Side-chain changes in a nanobody against a MaoC-like domain protein

The starting design was a nanobody (VHH) modelled against a MaoC-like domain-containing protein from Enterobacterales.

Target sequence: MTPLHYELSDARRWAAFSGDYNPVHFDERWVRAQGGEGLSVHGMRALLDVKRFISPAEAPSPWLKCTVRLRRPLRCNTTYSLMRDAGRRVAATVAELPAGQPCISCQIMPETVFPTSANASQSTLDSTAFMRLQQAFTPLLPDAQRWHFLDALLFRHLIQDDALLRQEAIAALLPQRINMETLFVRFPVVQTHQEVVFDRGLLANWSPHAPAESLIVETLPALVVGDLRQGAIVRIASRTRYQNHAISNAVTLKIGPTTAQ

Starting nanobody: QVQLQESGGGLVQAGGSLRLSCAASGRPSSPIIMGWFRQAPGTEREFVAAIFATFEDKYYADSVKGRFTISIDKAKNTVYLQMNSLKPEDTAVYYCAAIITDVSNEPKLYWGQGTQVTVSS

Predicted complex (target, then binder):
């Protein structure tokens, strides 16, 4: 059993990398106004430790798939247990202590295919931005593998990509044209699932001195099921290559009706 | 090309039960999310329930919680909706929806054609 415990400083450090300043992680008054009990930990901040915990050093399959279920948010200043699932080195559960309900389930499995799309859009992350993000990421997870950094980078890309909100499926969901910052403030947005598919070559250690390069980041068409009244399920995804090794990151969000009236 | 087909609808008395099925055909590879929506005359289509294939996490609309149960057979690319304690307000056409990876490894959203459920008072 490995204890997990996150404080506001962890939220600030993750936000500096990711740009995720959602008030649910920072503003206790805002949280209480929404009926909450206290600040929530960024799901992705906790997932850095969970993913590192279950990552193998090597794999016989050319592709790996990491699947994540975020069942309940972790609370700031509260201790949780991280434990491998029984008989499974590459699967783990995070639960509240003592004897609490599961909050996070995460597993890594072999995979035979890499996701495609005929309609992906492209953007470029230049090498200067790459180096800046690499430097910001290093203190978050000092013993990272390459896929840990690229996973976080792709997640950052998705939550900052205002063009995603202009895609027909998402634009039809929202009552007005907004940006990502407004979405996270005015709507209850919860990450529920994640799927990361990556080349086994990305199990190699990440170095703060790893060669920088310009990345082509592809954003796949969003898939939306439902509407805001009952809670929409939104699947967004991006992918990239680093030194010819591919990785994709698909995030499932649940988005409810506006909380501000 | 993937196609979704619903079955199991019909006429039932209030308080009764029905079980809906939705099977994917046309060479699906693997399901990601499968679920149910409904539309009564003169209303917009509304969410009923969804299940995520990984971990089989289940989501329900508030109006059906405790009465409806969603389940999945991943090997058959089939989702089920067990509907208990049915009310006249549950009368609608029920549509299956799914995000499924096809043989090209591309995840896509598919919709079924619907099955009528009628609950008499």
């Amino acid at each position: 059993m490995t204890p997990l415990h996150y404080e506001l400083s962890d939220a600030r450090r993750w936000a500096a990398f990711s740009g995720d300043y959602n008030p649910v992680h920072f503003d206790e008054r805002w949280v209480r106004a929404q009926g909450g009990e206290g600040l929530s930990v960024h799901g992705m901040r906790a997932l850095l430790d969970v993913k590192r915990f279950i990552s193998p050093a090597e794999a016989p399959s050319p592709w790996l798939k990491c699947t994540v279920r975020l069942r309940r948010p972790l609370r700031c200043n509260t201790t949780y247990s991280l434990m491998r699932d029984a008989g499974r080195r590459v699967a783990a559960t995070v639960a509240e202590l003592p004897a609490g309900q599961p909050c996070i389930s995460c597993q890594i499995m072999p995979e035979t295919v890499f996701p495609t799309s005929a309609n992906a859009s492209q953007s470029t992350l230049d090498s200067t931005a790459f180096m800046r993000l690499q430097q910001a990421f290093t203190p978050l997870l000092p013993d990272a593998q390459r896929w840990h950094f690229l996973d976080a980078l792709l997640f950052r890309h998705l939550i900052q990509d205002d063009a995603l909100l202009r895609q027909e499926a998402i634009a039809a969901l929202l009552p007005q044209r907004i940006n990502m910052e407004t979405l996270f403030v005015r709507f209850p947005v919860v990450q529920t699932h994640q799927e990361v598919v990556f080349d086994r070559g990305l199990l190699a250690n990440w170095s703060p001195h790893a060669p920088a390069e310009s990345l082509i980041v592809e954003t796949l068409p969003a898939l939306v099921v439902g509407d805001l009244r009952q809670g929409a399920i939104v699947r967004i995804a991006s992918r990239t290559r680093y030194q010819n090794h591919a990785i994709s990151n698909a995030v499932t969000l649940k988005i409810g009706p506006t909380t501000a009236q | 090309q993937v196609q979704l087909q619903e079955s199991g609808g019909g006429l039932v008395q209030a308080g009764g039960s029905l079980r809906l099925s939705c099977a994917a055909s046309g060479r699906p590879s693997s399901p990601i999310i499968m679920g149910w929506f409904r539309q009564a005359p003169g209303t917009e289509r509304e969410f009923v329930a969804a299940i995520f294939a990984t971990f089989e996490d289940k989501y329900y609309a508030d109006s059906v919680k405790g009465r409806f149960t969603i389940s999945i057979d991943k090997a058959k690319n089939t989702v089920y909706l067990q509907m208990n304690s049915l009310k006249p307000e549950d009368t609608a056409v029920y549509y299956c929806a799914a995000i499924i990876t096809d043989v090209s490894n591309e995840p896509k959203l598919y919709w079924g054609q619907g099955t009528q459920v009628t609950v008499s008072s």

Numbering is sequential along each chain. CDR2 lay across the target strands bearing Arg69 and His193, while CDR3 reached target Leu223, Val225 and the loop around Thr116. Framework residues Phe37 and Phe47 met target Val225, Gly226 and Gln230. All structures and outcomes here were computed by assessing modelled interfaces, and none was measured. Each trial was compared with the parent, the best design up to that point.

Trial 1. p.Phe55Ile replaced a CDR2 ring that rested against target Thr67, Val68, Arg69, Ser105 and Gln107. The variant ranked far lower, and the change was dropped. No reliable binding pose emerged. A short, branched side chain probably could not cover the strand surface as the flat ring had.

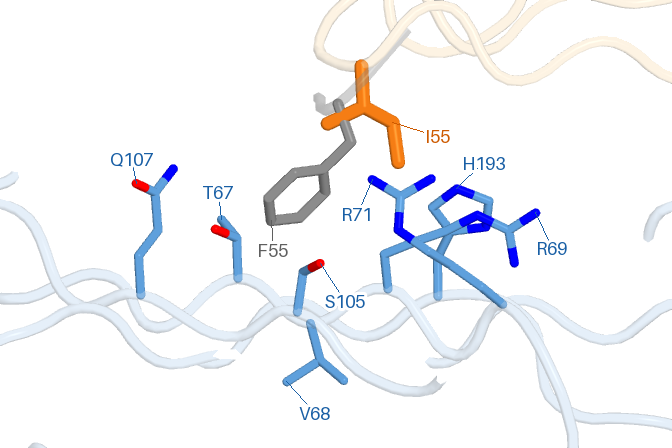
The p.Phe55Ile change near target Thr67, Arg69 and Gln107, with the old side chain gray, the new one orange and target residues blue. These views use one predicted model apiece and draw its polar contacts as dashes; a bond that most other predictions lack is treated as absent in the text.

Trial 2. p.Leu109Asp altered a CDR3 residue in contact with target Val225. It ranked far below the parent and was discarded. The model could not place this nanobody with confidence, plausibly because a charge is costly to bury against a nonpolar valine.

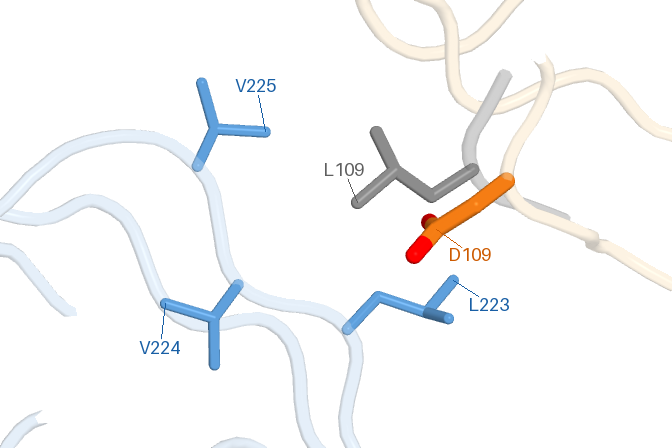
The p.Leu109Asp change with target Leu223, Val224 and Val225.

Trial 3. p.Phe55Met exchanged the ring spanning target Thr67 to Arg69, Ser105 and Gln107 for a flexible chain. This ranked far lower, so the parent stayed. Methionine reached only target Ser105 and Gln107, suggesting that hydrophobicity without the ring's breadth was insufficient.

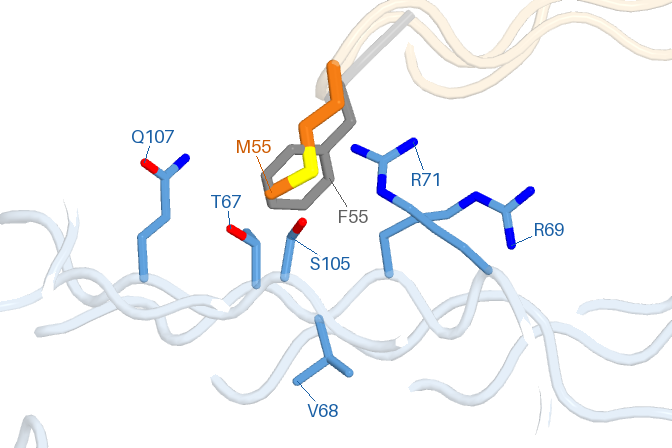
The p.Phe55Met change with target Thr67, Arg69, Ser105 and Gln107.

Trial 4. p.Asp57Tyr removed a CDR2 carboxylate that formed salt bridges with target Arg69 and Arg71 and a hydrogen bond to His193. The design fell far down the ranking and was set aside. Its pose was uncertain, but a bulky, neutral ring would be expected to leave those arginines without their countercharge.

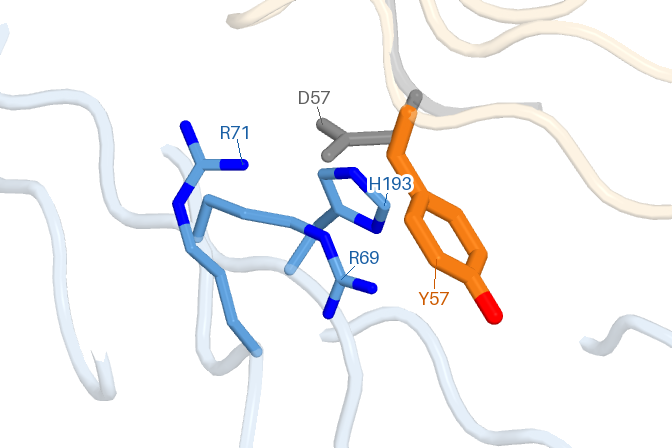
The p.Asp57Tyr change with target Arg69, Arg71 and His193.

Trial 5. p.Phe55His put a smaller, polar ring where phenylalanine covered the target strands around Thr67 and Gln107. It ranked far lower and was not kept. No dependable pose was found. Together with isoleucine and methionine, this suggested that the site needed a ring both large and nonpolar.

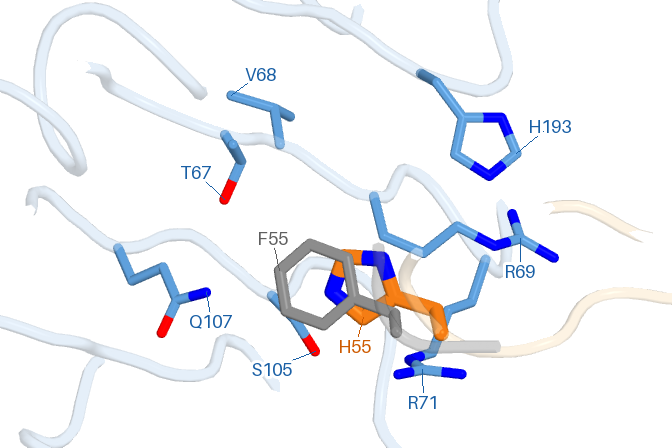
The p.Phe55His change with target Thr67, Arg69, Ser105 and Gln107.

Trial 6. p.Phe52Ile changed the CDR2 residue lying against target His193. The two designs ranked about level, and the parent was retained. Isoleucine still met His193, so that contact apparently needed no ring. Elsewhere, binder Thr54 and Glu106 gained hydrogen bonds to target Glu195 and Ser117, respectively, and binder Tyr59 reached target Ile233, with no net benefit.

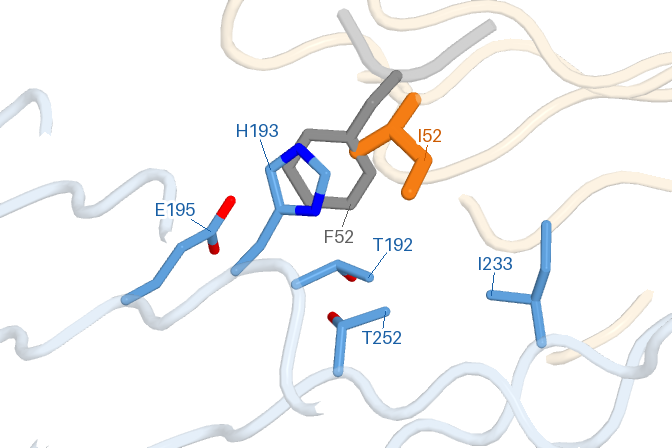
The p.Phe52Ile change with target His193, Glu195, Ile233 and Thr252.

Trial 7. p.Ile33Leu reshaped a CDR1 side chain that only grazed target Ile233. This ranked higher and became the parent. Leucine settled properly against Ile233, although binder Tyr59 lost contact with target Lys254. Branching farther from the backbone probably brought the same nonpolar volume closer to its partner.

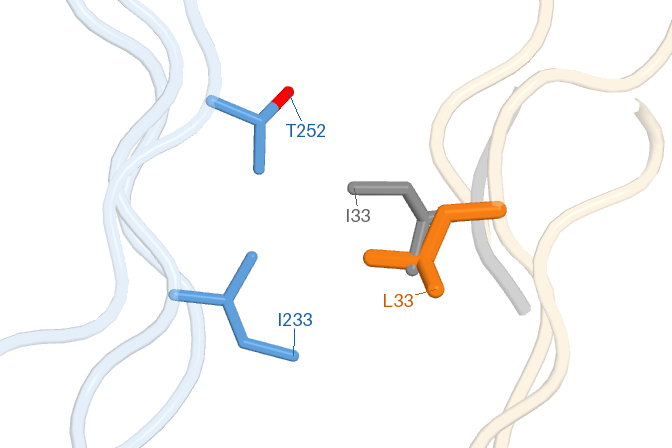
The p.Ile33Leu change with target Ile233 and Thr252.

Trial 8. p.Phe52Val shortened a residue that now touched target Thr252 as well as His193. The variant ranked lower and was dropped. Valine kept only His193. Binder Tyr59 traded its hydrogen bond to target Arg69 for contact with Lys254, binder Pro107 left target Arg235, and binder Thr54 bonded to target Glu195. Since isoleucine had been tolerated, valine may simply have been too small.

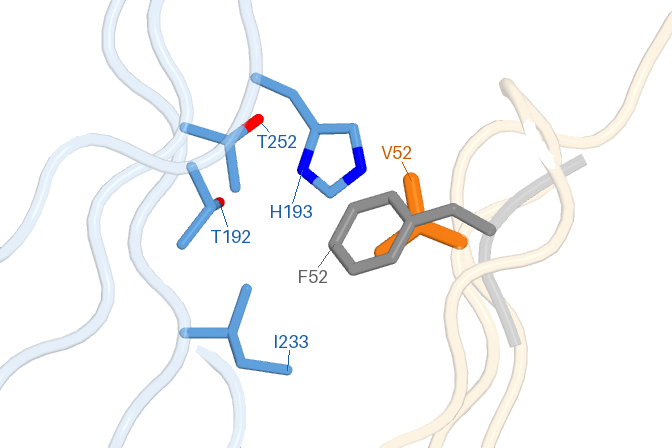
The p.Phe52Val change with target His193, Ile233 and Thr252.

Trial 9. p.Asn105Gly removed a CDR3 side chain that touched target Val113, at a position whose backbone hydrogen-bonded to that of target Thr116. It ranked above the parent and was carried forward. The backbone bond survived, but the Val113 contact went, as did binder Ser104's bond to target Thr116 and binder Pro107's packing against target Arg235. These losses do not explain the gain; glycine may have let the loop turn with less strain.

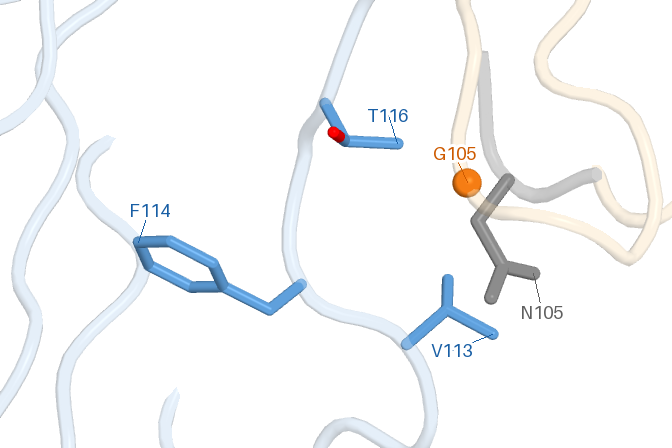
The p.Asn105Gly change with target Val113, Phe114 and Thr116.

Trial 10. p.Thr101Val swapped a hydroxyl for a methyl on a CDR3 residue that brushed target Val113. A lower ranking left the parent in place. Valine made no consistent target contact, and binder Glu44 lost its salt bridge with target Arg229. The hydroxyl may have helped shape the loop, though the contacts do not establish that.

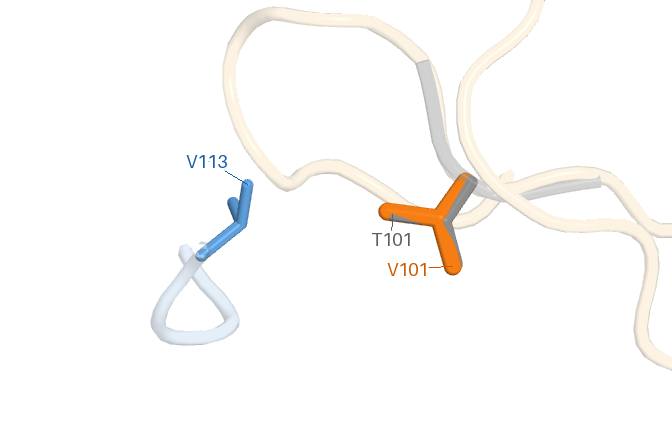
The p.Thr101Val change with target Val113.

Trial 11. p.Pro107Ala changed a CDR3 residue in light contact with target Thr116, Leu223 and Arg235. The result ranked higher and took over as parent. Alanine just skimmed Leu223 and Arg235, so no new contact accounted for the improvement. Releasing proline's backbone constraint may have helped the loop settle.

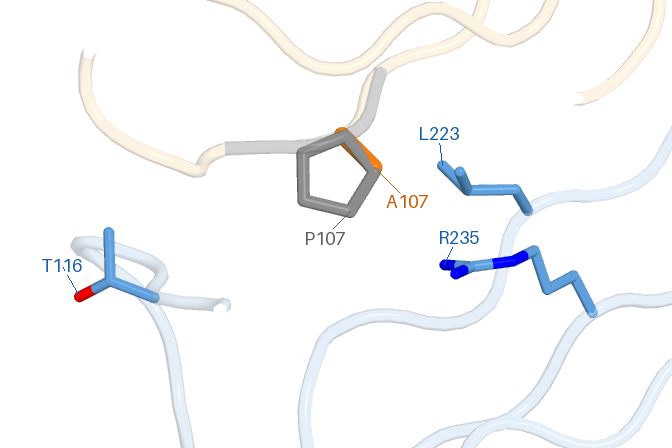
The p.Pro107Ala change with target Thr116, Leu223 and Arg235.

Trial 12. p.Phe52Ile was tried on this parent, where the ring met target His193, Ile233 and Thr252. The ranking was essentially unchanged, and phenylalanine stayed. Isoleucine held only His193. Binder Tyr59 again traded target Arg69 for Lys254, binder Thr54 bonded to target Glu195, and binder Glu44 moved away from the like charge of target Asp227. These gains and losses may have cancelled out.

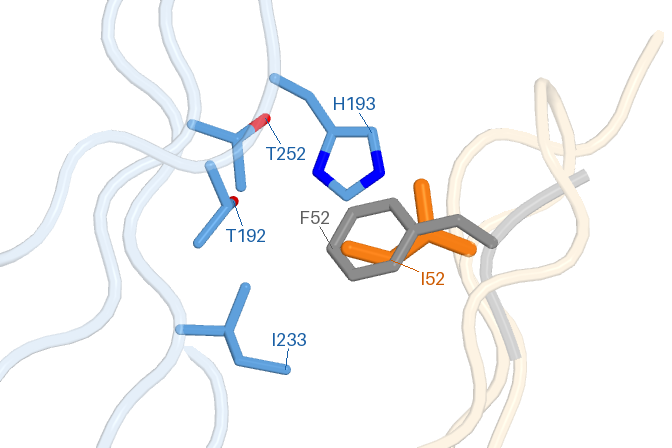
The p.Phe52Ile change with target His193, Ile233 and Thr252.

Trial 13. p.Ile32Asp introduced an acid where a CDR1 side chain lay against target Arg235. It ranked far lower and was discarded. Aspartate formed no salt bridge with that arginine and instead sat near target Glu195. Binder Phe47 also lost its backbone hydrogen bond to target Gln230, and binder Phe52 its contact with target Ile233. Charge repulsion and lost packing were the likely causes.

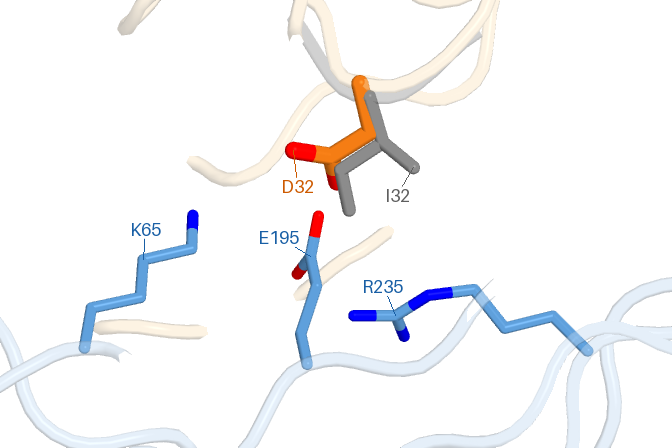
The p.Ile32Asp change with target Lys65, Glu195 and Arg235.

Trial 14. p.Ile99Leu moved the branch point of a CDR3 side chain nestled against target Leu223 and Val225. The parent ranked higher than this variant and was kept. Leucine touched both residues, but binder Glu106 lost its hydrogen bond to target Ser117. The altered shape may have nudged the loop out of position.

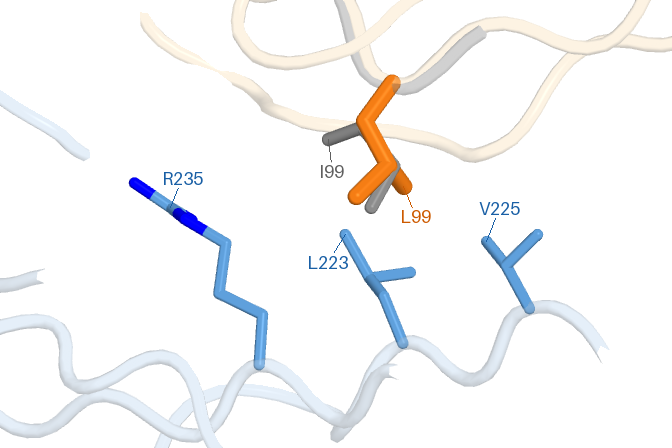
The p.Ile99Leu change with target Leu223, Val225 and Arg235.

Trial 15. p.Tyr59Phe removed the hydroxyl from a CDR2 residue hydrogen-bonded to target Arg69. It ranked about the same, so tyrosine remained. Phenylalanine made only glancing contact with Arg69, suggesting that the hydrogen bond had contributed little.

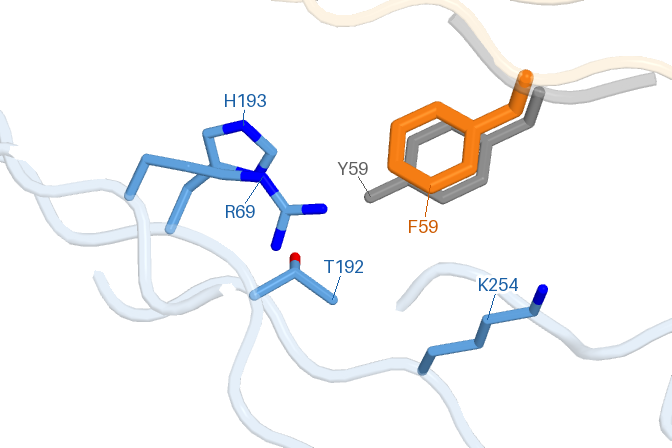
The p.Tyr59Phe change with target Arg69, His193 and Lys254.

Trial 16. p.Gly105Val added a branched side chain where the CDR3 backbone bonded to that of target Thr116. This ranked far lower and was not adopted. Valine contacted target Val113, Phe114 and Pro115, binder Ser104 regained its bond to target Thr116, and binder Glu44 moved away from target Asp227. However, position 105 lost its own backbone bond. The loop probably needed a conformation easy for glycine, accessible to asparagine and awkward for valine.

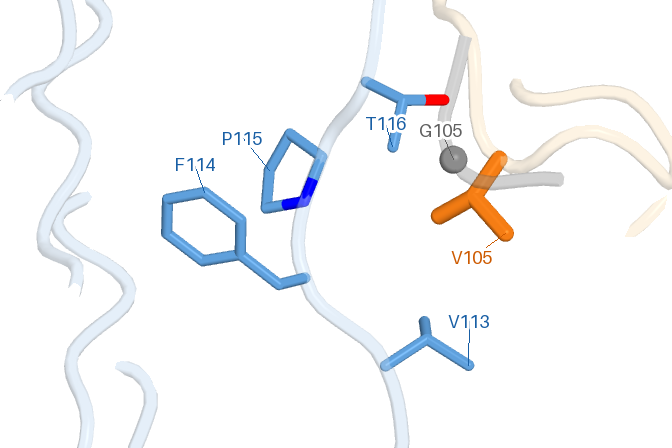
The p.Gly105Val change with target Val113, Phe114, Pro115 and Thr116.

The best design overall came from trial 11 and carried p.Ile33Leu/p.Asn105Gly/p.Pro107Ala. It ranked far higher than the start, and its interface was predicted with confidence.

Final nanobody: QVQLQESGGGLVQAGGSLRLSCAASGRPSSPILMGWFRQAPGTEREFVAAIFATFEDKYYADSVKGRFTISIDKAKNTVYLQMNSLKPEDTAVYYCAAIITDVSGEAKLYWGQGTQVTVSS

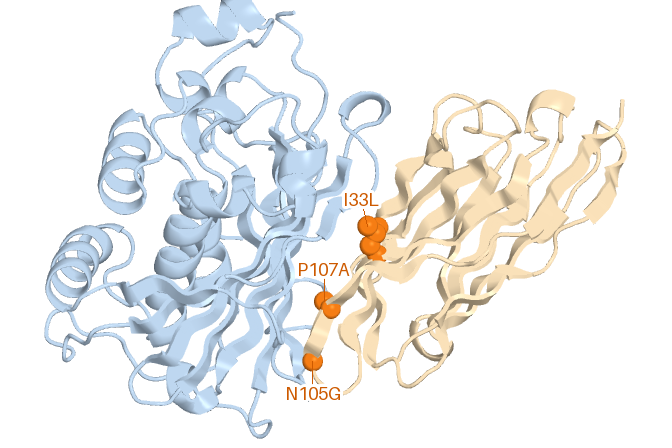
The whole final complex, with the target pale blue, the binder pale orange and the side chains that differ from the start as orange spheres.

For this target, the predictions favored two CDR2 anchors: Phe55, a broad nonpolar ring over the target strands around Thr67 and Gln107, and Asp57, an acid facing target Arg69, Arg71 and His193. They also favored well-fitted aliphatic side chains, with binder Ile99 and Leu109 at target Val225, binder Leu33 at target Ile233, and binder Ile32 at target Arg235. In CDR3, Gly105 and Ala107 were preferred, with the backbone bond to target Thr116 preserved, and threonine did better than valine at 101. Binder position 52 accepted phenylalanine or isoleucine, and 59 accepted tyrosine or phenylalanine. The framework contacts were not tested.

The predictions argued most strongly against acids at binder positions 32 and 109, replacing the ring at 55 or the charge at 57, and valine at 105. More mildly, they disfavored valine at 52 and leucine at 99.